# A minibinder for a DUF1778 domain-containing protein

Target, a DUF1778 domain-containing protein: MSWNTKPDSLIHLRVPAATKGRWIRASRAAGLRLTDYIVHAVEERMKQQMTRIAIPNDLKFSALQLAREPDGSVSFSWSVIERICQANQISVELFRDAPEDNVSGLIITWYQAHRQNGGDPDPVAEDLIAEVMTEESAQGERDGRKNSRRTPG

Starting binder: NENVDNFSVKENIRRLERLKERAIRLYERLLEEPPSPERDELLRFVSMLIKNISVFIDLLEDFAGAKLTKRFKRYVKNYMDWVERSLEKIERR

Structure prediction before any mutation:
Amino acid sequence: MSWNTKPDSLIHLRVPAATKGRWIRASRAAGLRLTDYIVHAVEERMKQQMTRIAIPNDLKFSALQLAREPDGSVSFSWSVIERICQANQISVELFRDAPEDNVSGLIITWYQAHRQNGGDPDPVAEDLIAEVMTEESAQGERDGRKNSRRTPG
Amino acid sequence: NENVDNFSVKENIRRLERLKERAIRLYERLLEEPPSPERDELLRFVSMLIKNISVFIDLLEDFAGAKLTKRFKRYVKNYMDWVERSLEKIERR
């Protein structure tokens, strides 16, 4: 079917006969031809690899992790990394050699995952993240901004 | 690239997409290993990297027309370098 409408690529599989039998029975239960069942199962597994990052319910991105330093820069707390690692059963040691700038990028992506998971907006965190990312949002803060830890070169 | 003035959104998205594909291949290799607590932890870590990369690509696409700060451009570079080192470390084990 869809395989025959494009430059094709062939996949040859060797499986134990019992495994093939189990797959045939499963495909019939799903109402699919065996080939279509296998393609669908692989696509579903790839989609499941994109499972949501577990974000603790009591994590307040603006209250715990995003703070403005006296020089005007935004700092992010290691405690966010620890909380996220604990919730996802990942050792924090896998992040120990991450540079401090990378920690900020991770926290930005985790906030976005929180929103994609249906988590409540945090307007203070969103404003700080936008200020970090874009010159337009950084310009909008100029009247209230004191200093930045990053000195223009 | 030390100089953030040479930042290209499209080139960085291409690098992120290559890292994501590499991470997916590594995830599949880990699934083929015998189950163990260490392997299971690496599966969760690589899965998190894949999702983080996808979010970063979305962010860069959403802001492709905006003038990004020097600080954020450095975050993008350091993030990609760290992901690459993390994947290499797991691949070598």

All structures and outcomes described here are computed predictions, and none has been verified by measurement.

## The central face of binder helices 2 and 3

What does isoleucine in place of Val55 do on binder helix 2?

Prediction: The variant is superior to the starting design by the score. Valine rests against the target's Thr109 and Gln112, and isoleucine keeps both while reaching Ala113. The extra carbon probably fills a little more space against this target helix. The variant becomes the parent, the design on which further mutations are made.

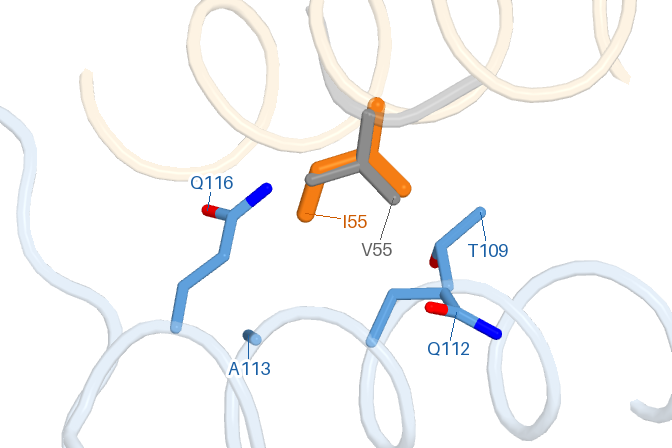
Isoleucine in place of Val55 near target Thr109, Gln112 and Ala113, with the old side chain gray, the new one orange and target residues blue. Here and below, any dashes link polar atoms that lie close in one sampled model; some don't hold up in repeat predictions, and the text doesn't count them.

How about arginine in place of Tyr79, on helix 3?

Prediction: A weaker binder is expected, so the parent keeps tyrosine. Both side chains touch target Asn102 and Leu106, and arginine adds hydrogen bonds to Thr109 and the Gly105 backbone. These may not repay the cost of putting a flexible, charged group where an aromatic ring lay.

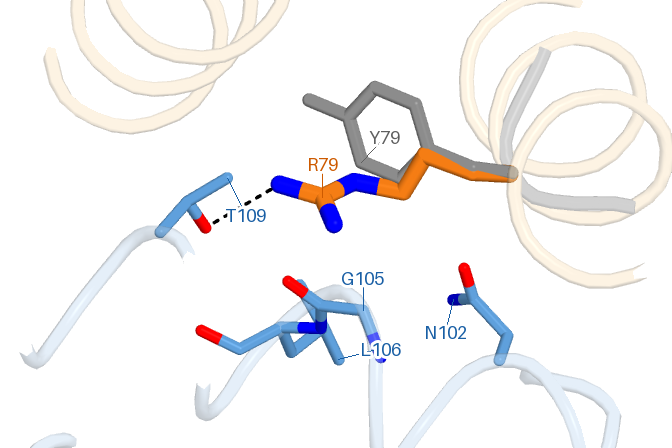
Arginine in place of Tyr79, with target Asn102, Gly105, Leu106 and Thr109.

What happens with isoleucine in place of Met48, on helix 2?

Prediction: The mutation is neutral by the score and is not kept. Methionine lies among target Ile53, Asn88, Ile90 and Trp110, whereas the shorter isoleucine reaches only Ile53 and Asn88. A hydrophobic side chain with less reach apparently suffices.

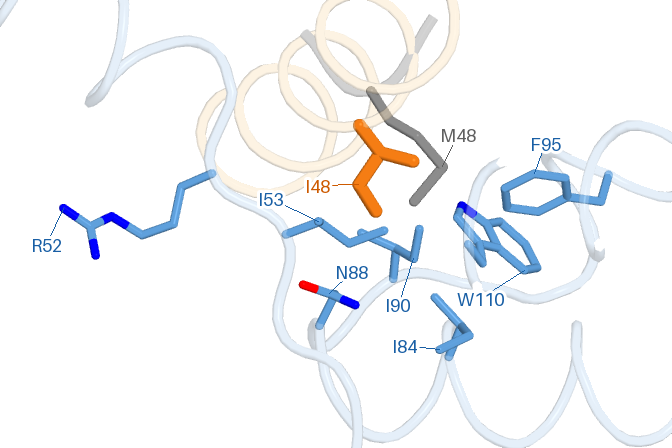
Isoleucine in place of Met48, with target Ile53, Asn88, Ile90 and Trp110.

And phenylalanine in place of Met48, together with serine in place of Thr69 in the loop after helix 2?

Prediction: The pair is inferior by the score and is set aside. Phenylalanine retains methionine's partners and adds target Ile84 and Phe95, but binder Glu41 and Arg44 lose contacts nearby. Serine preserves threonine's hydrogen bonds but no longer nestles against target Met133. Either crowding by the ring or a looser loop could be responsible.

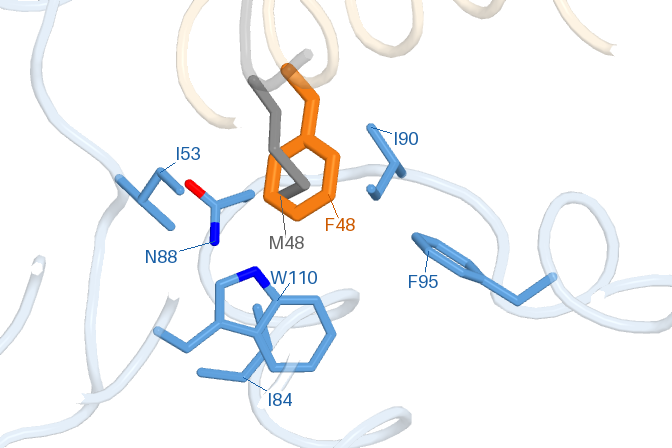
Phenylalanine in place of Met48, with target Ile53, Ile84, Ile90, Phe95 and Trp110.

## Either side of the binder loop

What follows from isoleucine in place of Phe63 on helix 2, plus alanine in place of Arg71 on helix 3?

Prediction: Binding is expected to be about the same, and the parent stands. Isoleucine holds on to target Met133 but gives up Thr134, which binder Ala66 now touches, perhaps in compensation. Alanine at 71 removes a hydrogen bond to the backbone of target Val74, which seems dispensable in this combination.

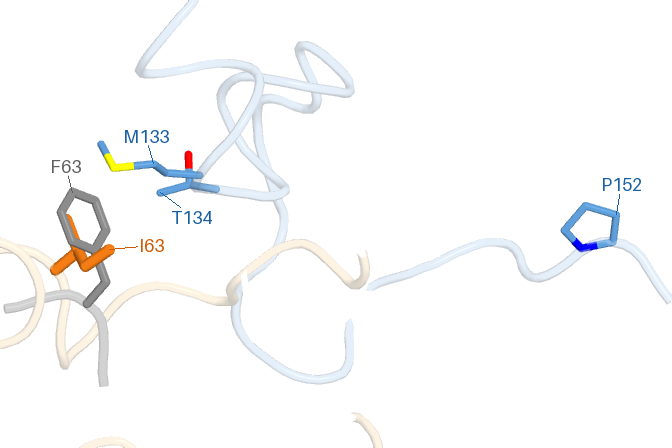
Isoleucine in place of Phe63, with target Met133 and Thr134.

Does phenylalanine in place of Asp62, late in helix 2, make a difference?

Prediction: The variant is level with the parent by the score and is not adopted. Aspartate only grazes target Gly153, and phenylalanine finds no lasting partner. A large hydrophobic group presumably offers little without a surface to cover.

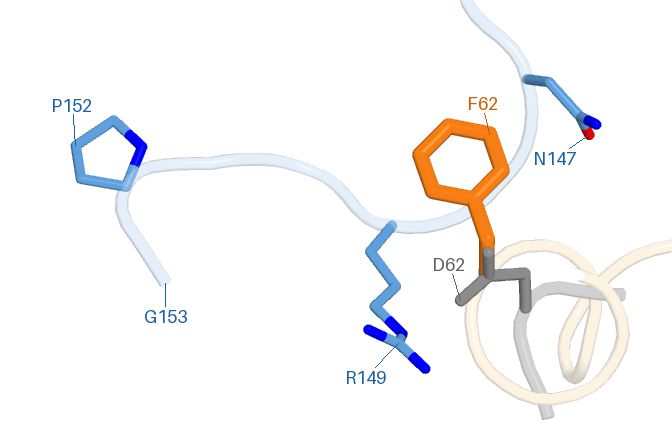
Phenylalanine in place of Asp62, with target Arg149, Pro152 and Gly153.

What about aspartate in place of Phe72, early in helix 3?

Prediction: This is expected to be a far weaker binder, so phenylalanine stays. The ring lies against target Met133, while aspartate hardly reaches Val132 or Met133. Binder Lys67 and Thr69 also lose their hydrogen bonds to the target backbone at Val132, Met133 and Glu135. A short, charged side chain suits this nonpolar patch poorly, and the ring probably helps hold the loop in position.

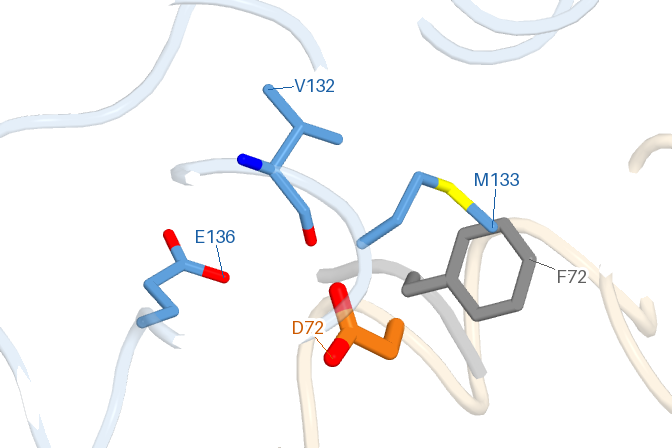
Aspartate in place of Phe72, with target Val132 and Met133.

## Around the edges of the interface

How does the binder fare with leucine in place of Glu41 on helix 2 and tyrosine in place of Phe72?

Prediction: The combination is predicted to be deleterious and is dropped. Glutamate touches target Ser91 and Leu94 and hydrogen-bonds to the Ser91 backbone, whereas leucine meets only Ile90. Tyrosine keeps target Met133 and adds Ile108. The lost hydrogen bond is a plausible cause, but the new hydroxyl may also carry a cost.

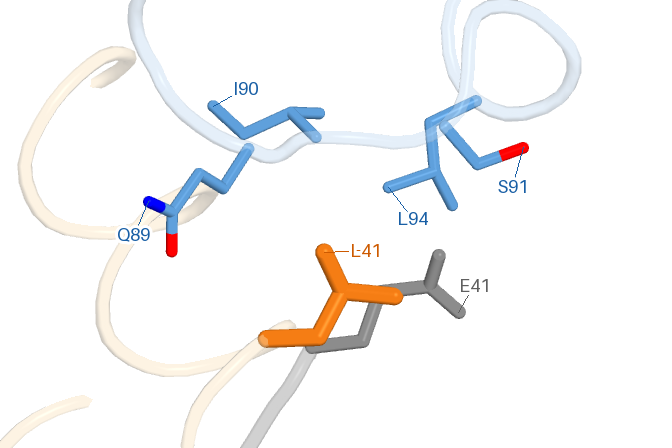
Leucine in place of Glu41, with target Ile90, Ser91 and Leu94.

What would tyrosine in place of Asp58 do on helix 2?

Prediction: The mutation is predicted to be neutral, leaving the parent as it is. Aspartate skims target Gln116, while tyrosine settles against Gln112. The new contact seems too peripheral to matter.

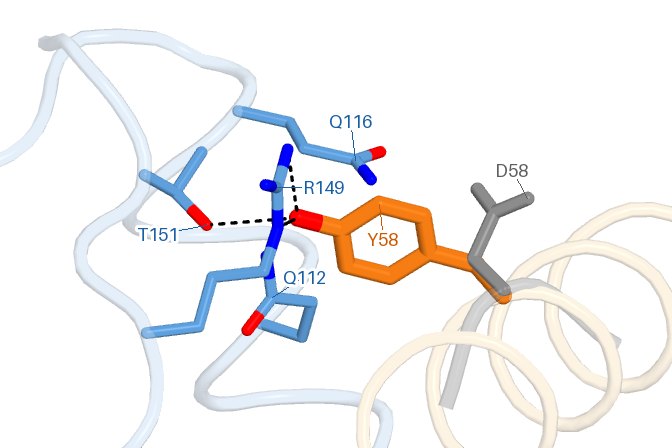
Tyrosine in place of Asp58, with target Gln112 and Gln116.

What if helix 3 carries tryptophan in place of Phe72 and leucine in place of Trp82?

Prediction: By the score there is little difference, and neither mutation is kept. Tryptophan at 72 extends beyond target Met133 to Ile108 and Val132. Trp82 covers target Phe95, Ala98, Pro99, Asn102 and Leu106, of which leucine retains only Asn102. A gain might be offsetting a loss, or both mutations might matter little.

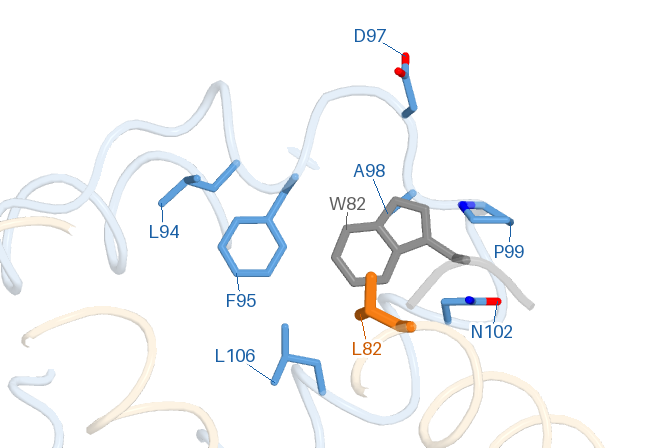
Leucine in place of Trp82, with target Phe95, Ala98, Pro99, Asn102 and Leu106.

What, then, does leucine in place of Trp82 do alone?

Prediction: It is expected to bind about as well as the parent, which is retained. Here leucine touches target Phe95, Ala98 and Asn102, losing Pro99 and Leu106. A smaller hydrophobic residue appears adequate, which suggests that tryptophan at 72 has no large loss to offset in the paired variant.

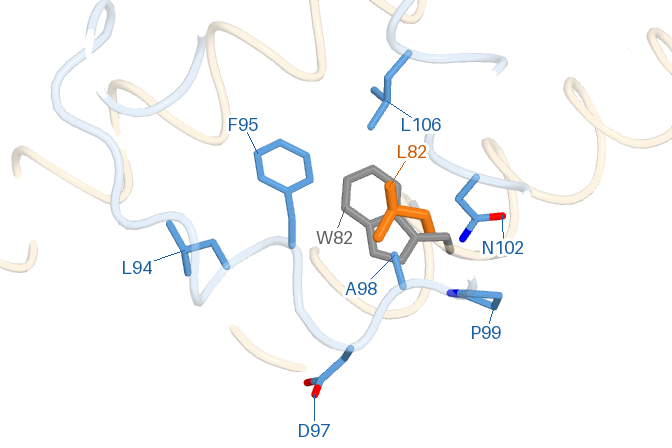
Leucine in place of Trp82 as a single mutation, with target Phe95, Ala98 and Asn102.

How does the loop respond to histidine in place of Lys67 and asparagine in place of Thr69?

Prediction: The variant is inferior by the score and is not carried forward. The backbone-to-backbone hydrogen bonds with target Glu135 and Met133 survive. However, neither new residue leans on Glu135 as the old ones do, and threonine's hydrogen bond to the target's Val132 backbone is gone. The side chains therefore seem to matter beyond the backbone pairing, though their effects cannot be separated.

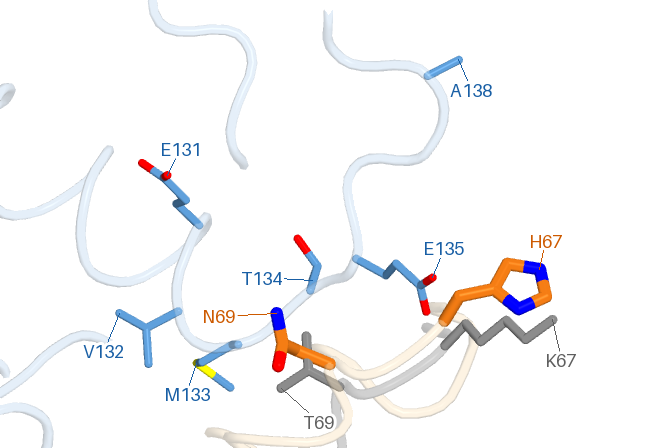
Histidine in place of Lys67 and asparagine in place of Thr69, with target Val132, Met133, Thr134 and Glu135.

## Along binder helix 3

What comes of phenylalanine in place of Tyr79 with lysine in place of Ser86?

Prediction: Together they are predicted to be beneficial, and this variant becomes the parent. Phenylalanine stays against target Asn102 and Leu106, and its backbone gains a hydrogen bond to Asn102. Serine has no steady partner, whereas lysine hydrogen-bonds to the backbone of target Leu94 and forms a salt bridge with Asp97, as binder Lys89 loses its own. The gain could come from the less polar ring, the lysine or both.

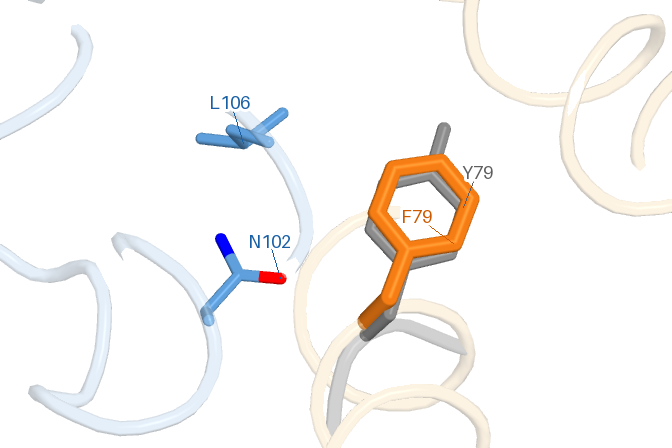
Phenylalanine in place of Tyr79, with target Asn102 and Leu106.

On this parent, what is the effect of arginine in place of Asn78 and phenylalanine in place of Lys86?

Prediction: No real change in binding is expected, and the parent stays. Arginine still touches target Asp101 but lacks asparagine's hydrogen bond to it. Phenylalanine merely brushes target Leu94, giving up lysine's hydrogen bond and salt bridge. The contacts do not explain why these losses are tolerated, and the result cautions against crediting Lys86 alone for the preceding gain.

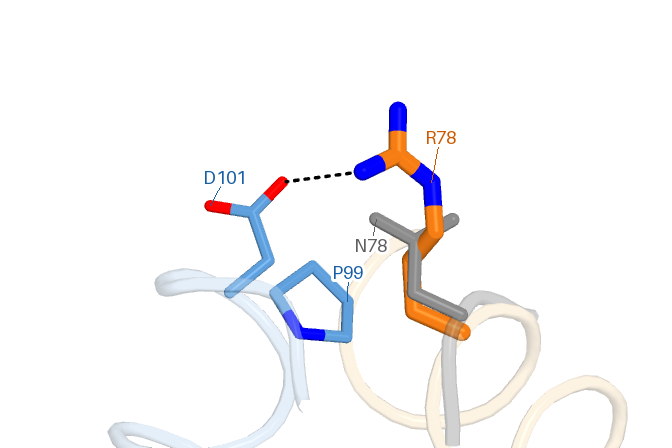
Arginine in place of Asn78, with target Pro99 and Asp101.

Where does isoleucine in place of Tyr75 leave the design?

Prediction: The mutation is predicted to be neutral and is not kept. Tyrosine spans target Asp101, Ser104, Gly105, Ile108 and Val132, while isoleucine reaches only Asp101 and Ser104. Binder Asn78 and Phe79 lose contacts too, so the extent of contact is a poor guide here.

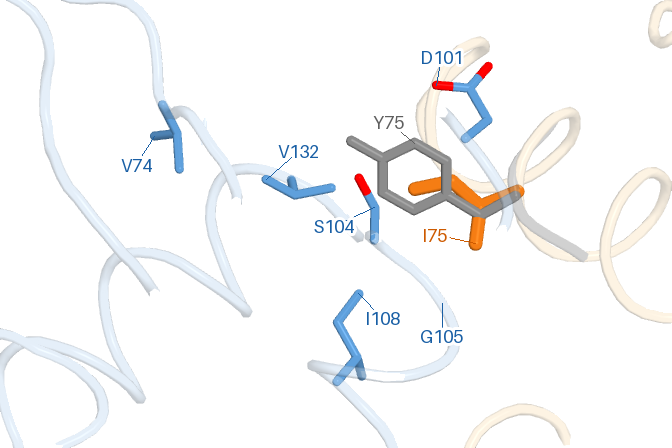
Isoleucine in place of Tyr75, with target Asp101, Ser104, Gly105, Ile108 and Val132.

## The whole interface

The best design of the series carries isoleucine in place of Val55, phenylalanine in place of Tyr79 and lysine in place of Ser86. It is far superior to the starting design by the score, and its interface is predicted with confidence.

Its sequence: NENVDNFSVKENIRRLERLKERAIRLYERLLEEPPSPERDELLRFVSMLIKNISIFIDLLEDFAGAKLTKRFKRYVKNFMDWVERKLEKIERR

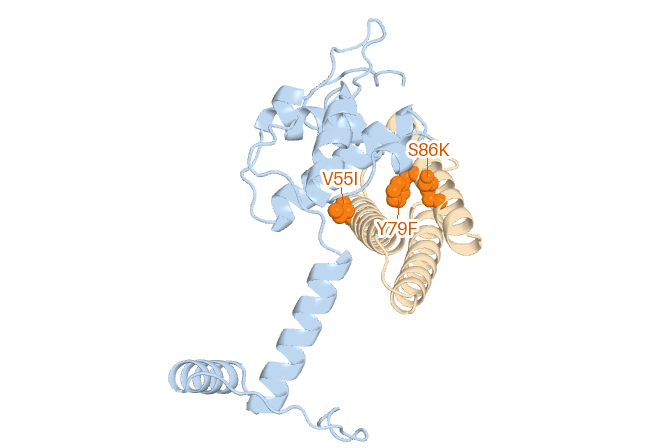
The whole complex, with the target pale blue, the binder pale orange and the side chains that differ from the start as orange spheres.

What does this target want from a binder? The predictions favor a hydrophobic face across binder helices 2 and 3. That means an aromatic ring at 72 against target Met133, isoleucine at 55 against target Thr109, Gln112 and Ala113, and phenylalanine at 79 over target Leu106, accompanied by lysine at 86. Binder Phe45, Phe56 and Leu59 also line this face, though no variant tests them. Smaller hydrophobic residues are tolerated at 48, 63, 75 and 82.

At the edges, the predictions favor keeping binder Glu41, Lys67 and Thr69, which hydrogen-bond to the target backbone, although that evidence comes from paired mutations. They disfavor aspartate at 72 most of all, as well as arginine at 79 and possibly phenylalanine at 48. Extra aromatic bulk at 58 or 62 brings no predicted benefit.